Reading substitutions in a minibinder against a bacterial ATPase domain

The target is a bacterial histidine kinase/HSP90-like ATPase domain-containing protein.

Target sequence: MDVSFQITNDLAELNTLQAHLEDLQSVWLLPPKTVAEINLVLEEIIANIIAHGDCAKQHPITITLEREGQELTMTVADEGPSFDPTICATPDVTLPLQDRKSGGLGLHLVRTFCQCCSYTRKNDMNILTLKRIIPKECR

Starting binder sequence: SRYEVFRSYMARFRRAYLLGLPGLELFLVEAVDRTGLITEEKAQEFVDAVRNGGPDAEELDALIERLLEEVR

Folding the sequences together gives this model.
Amino acid sequence: MDVSFQITNDLAELNTLQAHLEDLQSVWLLPPKTVAEINLVLEEIIANIIAHGDCAKQHPITITLEREGQELTMTVADEGPSFDPTICATPDVTLPLQDRKSGGLGLHLVRTFCQCCSYTRKNDMNILTLKRIIPKECR
Amino acid sequence: SRYEVFRSYMARFRRAYLLGLPGLELFLVEAVDRTGLITEEKAQEFVDAVRNGGPDAEELDALIERLLEEVR
């Protein structure tokens, strides 16, 4: 099962993201806590994209979610400048000034709630892929 | 705007708190870094008040609203 939707490069669109995830929760019967957690992860990823984007340009941000068994795969794609949040953790940790600019919150949320995270740059797009194991509630 | 960015971090802080997420100070560190609307000292005071007070949702909303008023 998969679903894909777009939001505009605007912080107000976090409400649109939340509405999409609530619909998905109902259709895919996802645990409410799991949805709340991935909502926080995706919001921070989107906020970073908006913060690094050019305010004069409105790039769509494409979110794709795919469920295969108990594995949820989330893909966030944007056409903004090249930015790999997974690399920033290593170089930024060695520089005190970069602690204030780091994507430390994003990495914290991904490490707390996701099992896998990978980044690639293709066709002038940033593509971030996250994987989450959906817990079984009846066991 | 810088204020709207700051408000966004506070809204996400609120939801993270209610979920019981550790490392809540990272939301304030990011808000300070992105906006500059409060000092690191003020951010730490806010986080300490939340952590020590253990507010419920209504009390947390009041604390956040006070902070938002200061940065306007």
């Amino acid at each position: 099962m998969d679903v894909s939707f777009q939001i505009t490069n605007d912080l107000a669109e976090l409400n649109t993201l939340q509405a999409h995830l609530e619909d998905l929760q109902s259709v895919w019967l996802l645990p409410p806590k799991t949805v709340a957690e991935i909502n926080l992860v995706l919001e921070e990823i989107i906020a970073n994209i908006i913060a690094h984007g050019d305010c004069a340009k409105q790039h769509p941000i494409t979110i794709t979610l795919e469920r295969e068994g108990q594995e949820l795969t989330m893909t966030v794609a944007d056409e903004g400048p090249s930015f790999d949040p997974t690399i920033c953790a290593t170089p930024d940790v060695t520089l005190p000034l970069q602690d204030r600019k780091s994507g430390g919150l994003g990495l914290h949320l991904v490490r707390t709630f996701c099992q896998c995270c990978s980044y690639t740059r293709k066709n002038d797009m940033n593509i971030l892929t996250l994987k989450r194991i959906i817990p079984k509630e009846c066991r | 705007s810088r204020y709207e960015v700051f408000r966004s971090y506070m809204a996400r802080f609120r939801r993270a708190y209610l979920l019981g997420l550790p490392g809540l100070e990272l939301f304030l560190v990011e808000a300070v870094d992105r906006t500059g609307l409060i000092t690191e000292e003020k951010a730490q005071e806010f986080v300490d008040a939340v952590r020590n007070g253990g507010p419920d949702a209504e009390e947390l909303d009041a604390l956040i609203e006070r902070l938002l008023e200061e940065v306007r």

All structures and binding effects here are computed predictions, not laboratory measurements.

What happens when R12H and R15M replace two arginines in the binder's first helix?

Prediction: The mutant comes out far behind the starting design, which remains the baseline. Both arginines rest against target Leu40, with Arg12 forming a salt bridge to target Glu44 and Arg15 to target Glu43. The mutant cannot be placed reliably on the target. Losing positive charge beside these glutamates is a likely cause, though neither substitution is tested alone.

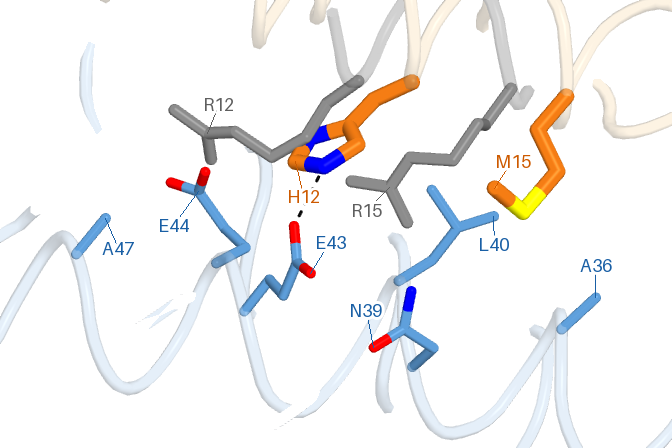
R12H and R15M near target Leu40, Glu43 and Glu44, with old side chains gray, new ones orange and target residues blue. Each close-up shows one of several predicted models, with close polar atoms joined by dashes; the text goes by what most predictions agree on, which may be fewer bonds.

How does Q44K, in the binder's third helix, fare?

Prediction: It is computed to be unfavorable and is dropped. Neither the glutamine nor the lysine holds a consistent contact with the target, so the contacts do not explain the result.

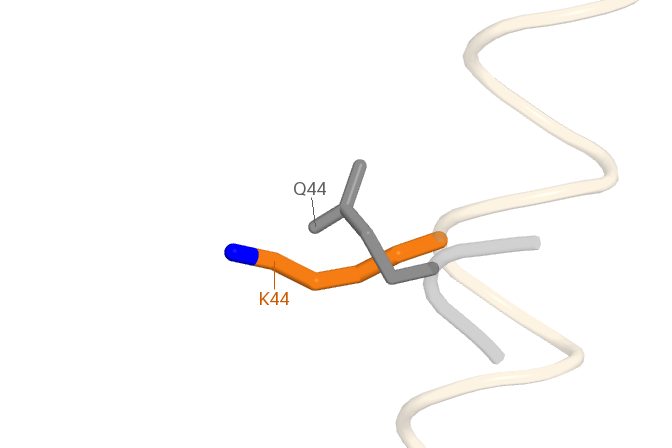
Q44K, with no target residue near enough to draw.

Does it matter if R7K trades one positive side chain for another in the first helix?

Prediction: The swap is predicted to be harmless, but brings no advantage and is not kept. Neither side chain steadily engages the target. Elsewhere, binder Val29 meets target Ser102 and binder Gln44 hydrogen-bonds to the backbone of target Leu97, while binder Arg51 approaches the similarly charged target Arg100.

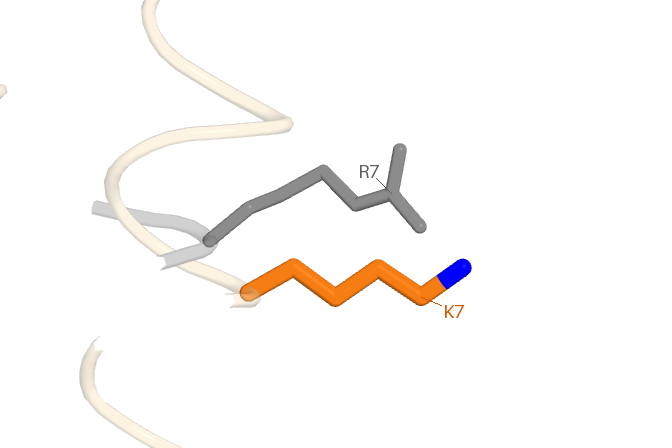
R7K, with no target residue within drawing range.

What about a pair of loop substitutions, G23N and T39S?

Prediction: The mutant comes out about level in the prediction, and the baseline stands. Binder Asn23 settles against target His108, which the glycine only grazes, while position 39 has no lasting partner as threonine or serine. An added contact need not mean a better design.

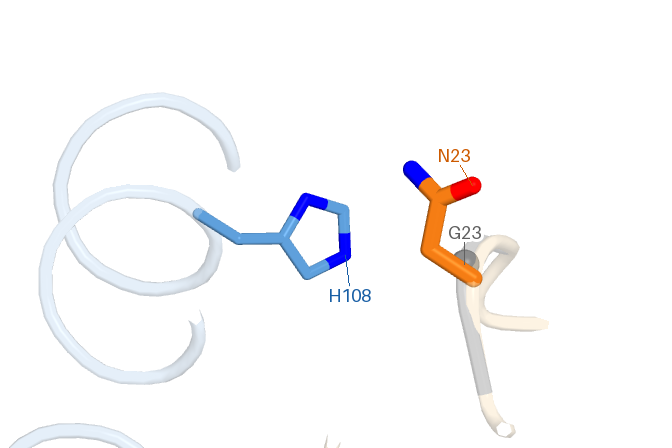
G23N beside target His108.

What follows when A16S adds a hydroxyl group to the first helix?

Prediction: This mutant is expected to be a weaker binder, so Ala16 stays. Alanine and serine both just brush target Leu40, but neighboring binder Arg15 loses its packing on that leucine. A polar group may be poorly suited to the edge of this hydrophobic contact.

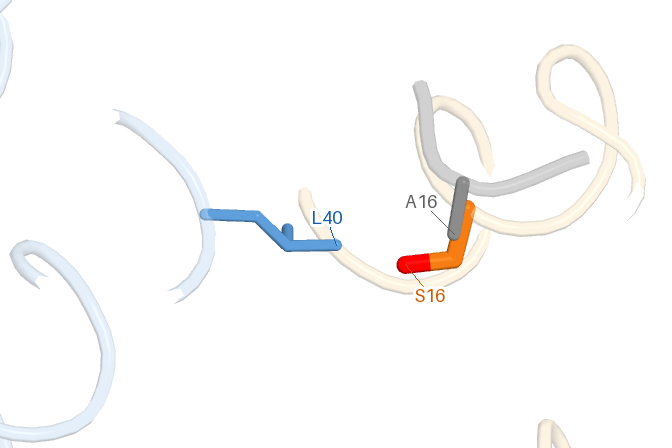
A16S beside target Leu40.

How does Q44K behave alongside V32A, in the second helix?

Prediction: The pair comes out behind and is discarded. Neither position has a stable target contact before or after, although binder Leu21 loses touch with target Thr112. Since Q44K is unfavorable alone, this says little about V32A.

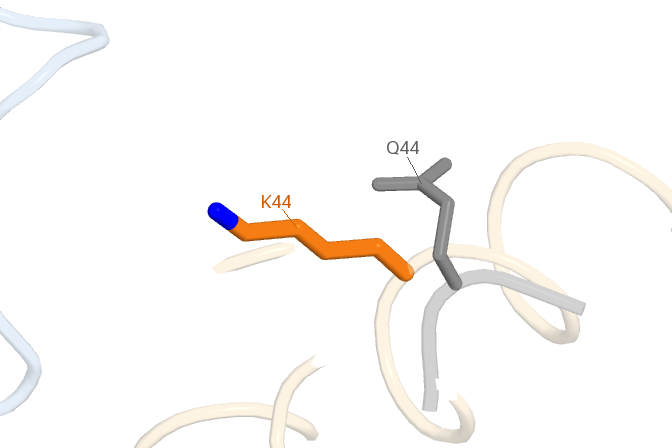
The Q44K site of the double mutant, with no target residue close enough to show.

What does A11R, a long charged side chain in the first helix, do?

Prediction: It is computed to be favorable, and the mutant becomes the baseline. Where alanine has no steady partner, Arg11 forms a salt bridge with target Glu43, lies against target Leu14, and hydrogen-bonds to that leucine's backbone and to target Asn15 and Gln18. Arginine's reach and branched, hydrogen-donating tip appear to suit this polar patch. Binder Ser8, Arg12 and Arg15 also gain contacts, while the binder loop gives up packing on target Thr112 and a hydrogen bond to target His108.

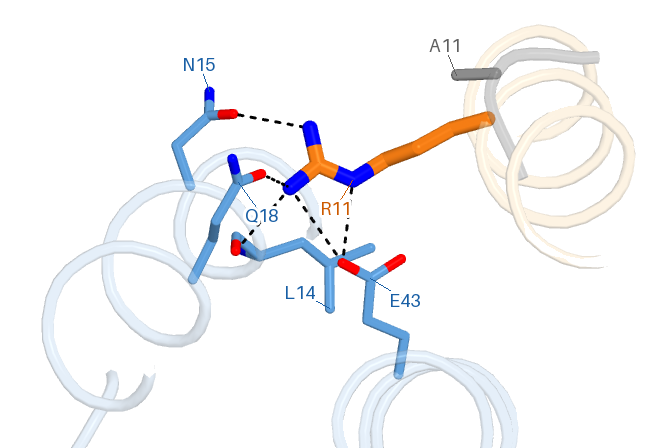
A11R with target Leu14, Asn15, Gln18 and Glu43.

With Arg11 in place, how does the second helix take V29Y?

Prediction: The substitution is predicted to be harmful and is left out. Binder Val29 nestles against target Leu97 and Ser102, whereas tyrosine only skims target Arg100. Binder Glu40 and Ala43 also lose their hold on target Leu97, suggesting that the large ring disturbs the fit around that leucine.

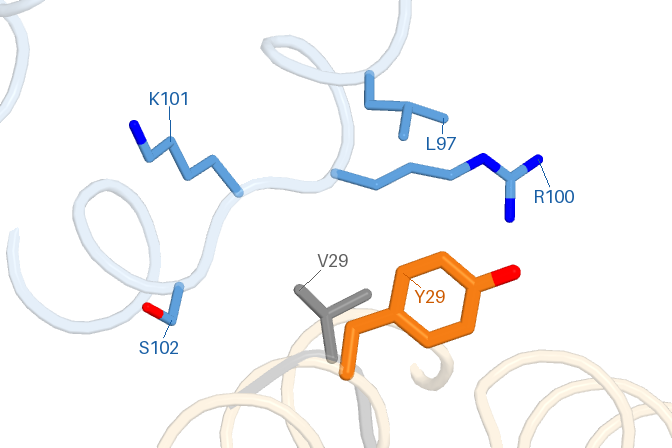
V29Y with target Leu97, Arg100, Lys101 and Ser102.

What is the effect of E58D, which shortens an acidic side chain in the fourth helix?

Prediction: Computed binding is essentially unchanged, and the baseline keeps Glu58. The charge is preserved and neither residue makes a persistent target contact, which fits a neutral result.

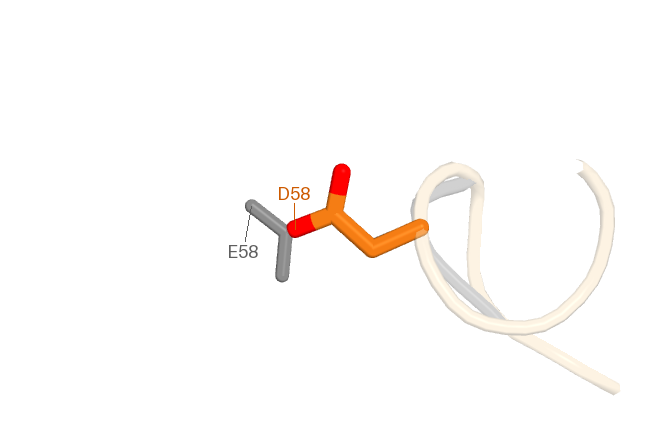
E58D, with no target residue nearby to draw.

And if E40K reverses a charge in the third helix?

Prediction: The mutant comes out ahead, and Lys40 joins Arg11 in the baseline. The glutamate leans only on target Leu97. Lysine keeps that contact, adds packing against target Gln98 and hydrogen-bonds to the backbone of target Arg100. Its amino group can donate to a backbone carbonyl, as a charged glutamate cannot, which may account for the gain.

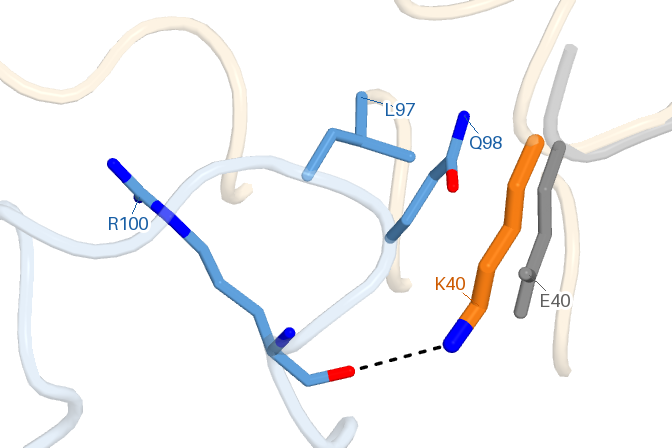
E40K with target Leu97, Gln98 and Arg100.

How does L19N, at the end of the first helix, compare?

Prediction: A much weaker binder is expected, and Leu19 is retained. The leucine covers target Ala36 and Glu37, while asparagine reaches only Ala36. Binder Arg12 and Arg15 also stop packing against target Glu44 and Glu43, respectively. The nonpolar leucine probably helps seat this stretch of helix.

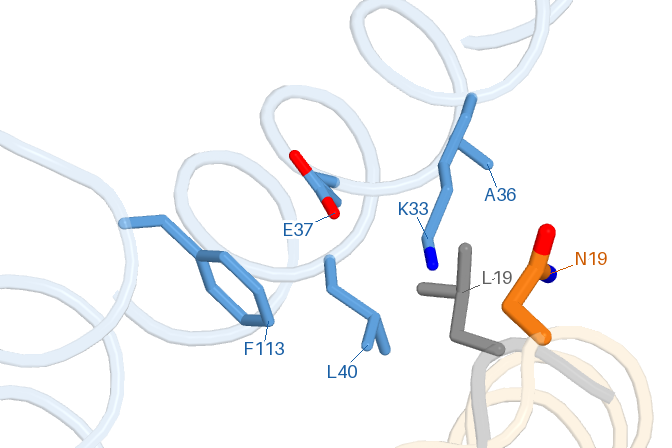
L19N near target Ala36, Glu37 and Leu40.

What comes of S8M, a longer, nonpolar side chain in the first helix?

Prediction: It is computed to be strongly unfavorable and is not adopted. Methionine keeps the serine's contact with target Leu11 and extends to target Leu14. However, binder Arg11 loses its packing and backbone hydrogen bond with Leu14, along with its hydrogen bond to target Gln18. Methionine seems to compete for the arginine's space, and new polar contacts from binder Arg12 and Pro22 do not compensate.

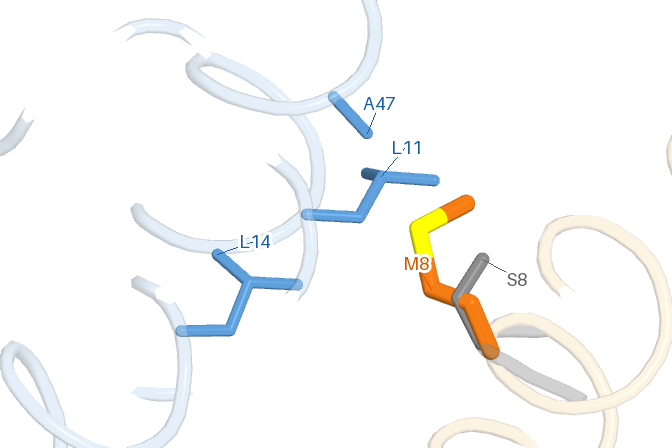
S8M with target Leu11, Leu14 and Ala47.

Where does R11K, which keeps the positive charge at this first-helix position, land?

Prediction: It falls behind the baseline, so Arg11 stays. Lysine still hydrogen-bonds to target Asn15 and Gln18, but lacks the salt bridge to target Glu43 and the contacts with target Leu14. Binder Arg12 and Arg15 lose some packing too. Arginine's shape apparently matters in addition to its charge.

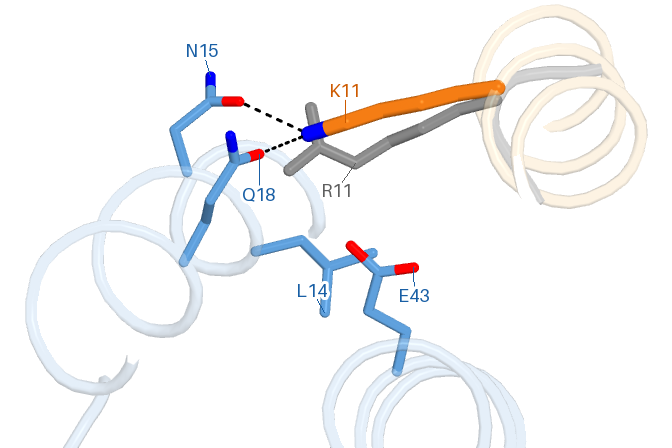
R11K with target Leu14, Asn15, Gln18 and Glu43.

What if L19H in the first helix and L26F in the second replace leucines with rings?

Prediction: Together they are predicted to be very harmful, and neither is kept. Binder His19 holds target Ala36 but loses Glu37, and binder Phe26 loses target Pro91 while keeping Val93, Arg100, Leu105 and His108. Binder Leu21 shifts from target Phe113 toward Lys33, Ala36 and Glu37. The losses around position 19 echo L19N, but the blame cannot be divided between the substitutions.

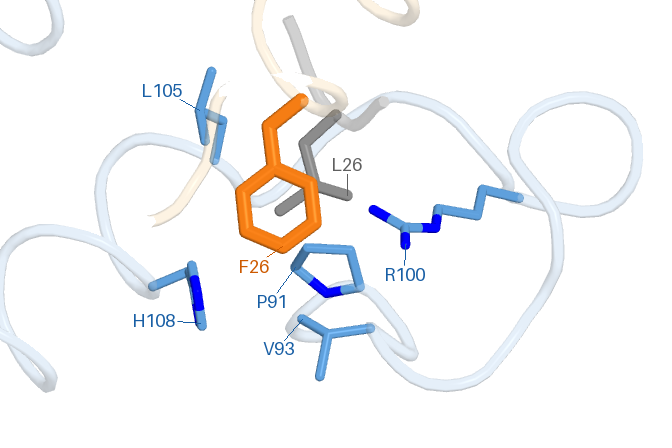
L26F with target Pro91, Val93, Arg100, Leu105 and His108.

How does the design respond to F27E in the second helix?

Prediction: The mutant comes out far behind and is set aside. Binder Phe27 sits against a hydrophobic patch formed by target Leu40, Leu105 and Leu109. Glutamate retains only Leu105 and brings negative charge close to target Glu44. Lost nonpolar packing and charge repulsion probably both contribute.

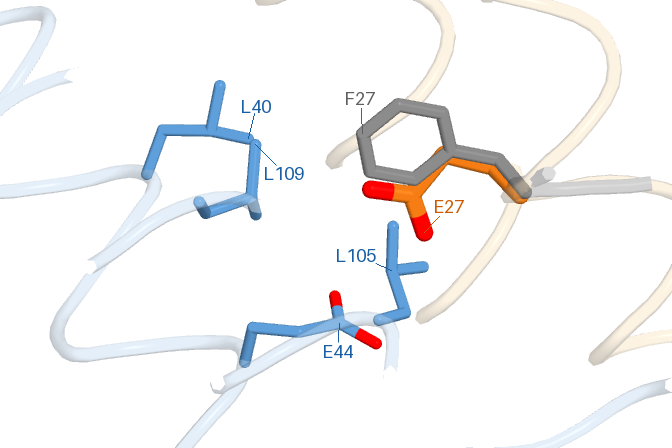
F27E with target Leu40, Glu44, Leu105 and Leu109.

What about F27I with E30L, placing two aliphatic side chains on that helix?

Prediction: This pair is computed to be highly unfavorable, leaving the baseline as it is. Before the change, binder Phe27 fills the leucine patch, while binder Glu30 touches target Ser102 and Leu105 and hydrogen-bonds to the backbone of target Gly103. The mutant yields no dependable bound arrangement. Isoleucine is smaller than phenylalanine and leucine's side chain cannot hydrogen-bond, so either substitution could be responsible.

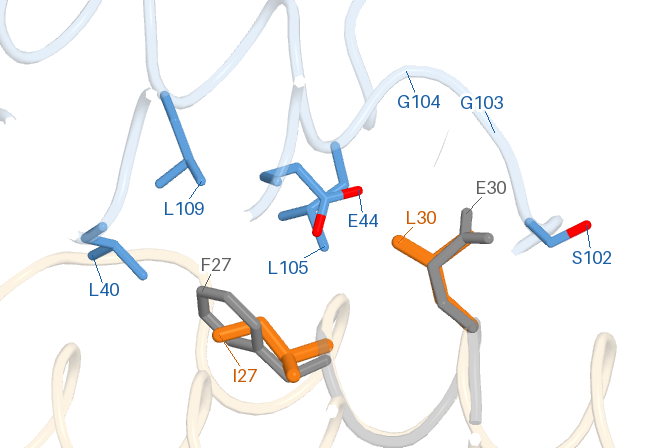
F27I and E30L overlaid on the baseline's pose, near target Leu40, Ser102, Gly103, Leu105 and Leu109.

What do L21F and G23H do in the loop between the first two helices?

Prediction: The mutant is expected to be a stronger binder, and both substitutions enter the baseline. Binder Leu21 contacts only target Phe113, whereas Phe21 also spans target His108, Leu109 and Thr112. Binder His23 rests on target Val93, which the glycine scarcely reaches. Fuller coverage of this largely nonpolar surface is a plausible reason, though neither substitution can be credited alone.

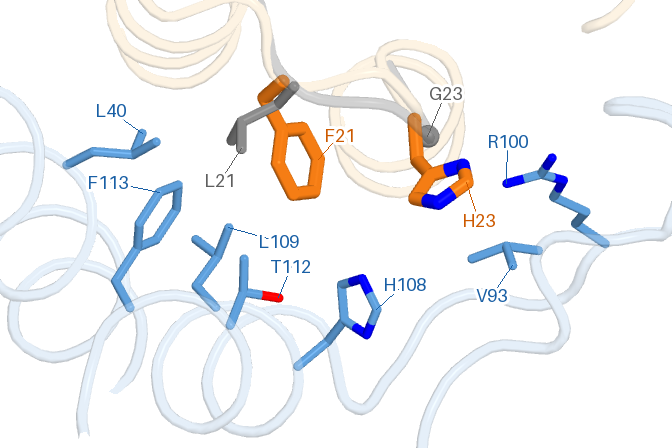
L21F and G23H near target Val93, His108, Leu109, Thr112 and Phe113.

With that loop in place, what happens when R11A and K40E restore starting residues in the first and third helices?

Prediction: The reversal is predicted to be harmful and is not carried forward. Binder Ala11 loses the arginine's whole network with target Leu14, Asn15, Gln18 and Glu43. Binder Glu40 still touches target Leu97 and Gln98, but lacks the hydrogen bond to the backbone of target Arg100. This agrees with the earlier, separate gains from A11R and E40K.

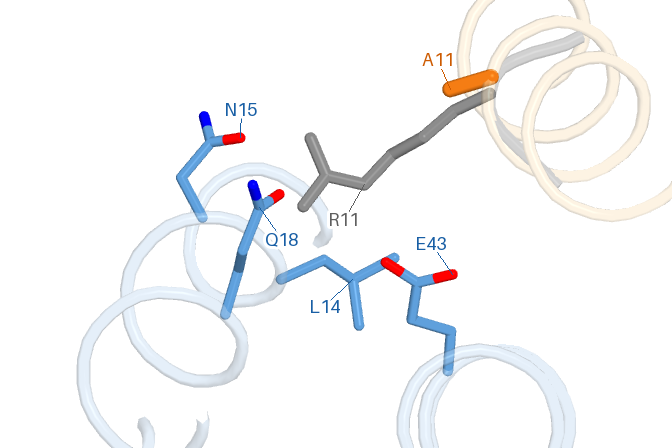
R11A with target Leu14, Asn15, Gln18 and Glu43.

The best design overall carries A11R, L21F, G23H and E40K. It comes out far ahead of the start in the prediction, with a confidently modelled interface.

Final binder sequence: SRYEVFRSYMRRFRRAYLLGFPHLELFLVEAVDRTGLITKEKAQEFVDAVRNGGPDAEELDALIERLLEEVR

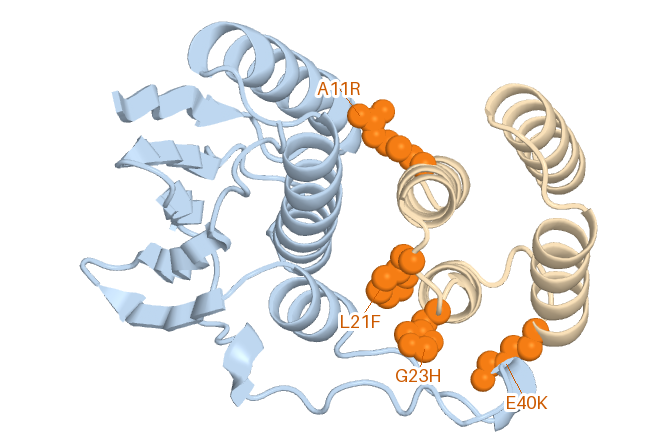
The final complex, with the target pale blue, the binder pale orange and side chains that differ from the start as orange spheres.

Along the binder's first helix, the predictions favor arginines at positions 11, 12 and 15, facing target Glu43, Glu44 and the polar residues beside them. At position 11, lysine is not an equal replacement. Around these, they favor a small serine at 8, alanine at 16 and a nonpolar leucine at 19.

For the target's hydrophobic surface, including Leu40, Val93, Leu105, Leu109 and Phe113, they favor binder Phe27 and Leu26, with Phe21 and His23 supported as a pair. Against the target stretch from Leu97 to Gly103, they favor a compact Val29 and a Lys40 that can reach the backbone. Binder Glu30 and Asp33 supply further backbone hydrogen bonds there in the final model, and binder Gln44 rests on target Leu97.

The changes to avoid, by these predictions, are stripping the binder's arginines from the acidic patch, adding bulk at 8 or 29, placing polar residues at 16 or 19, and introducing an acid at 27 or lysine at 44. Conservative swaps away from the interface, at 7 and 58, are computed to make little difference.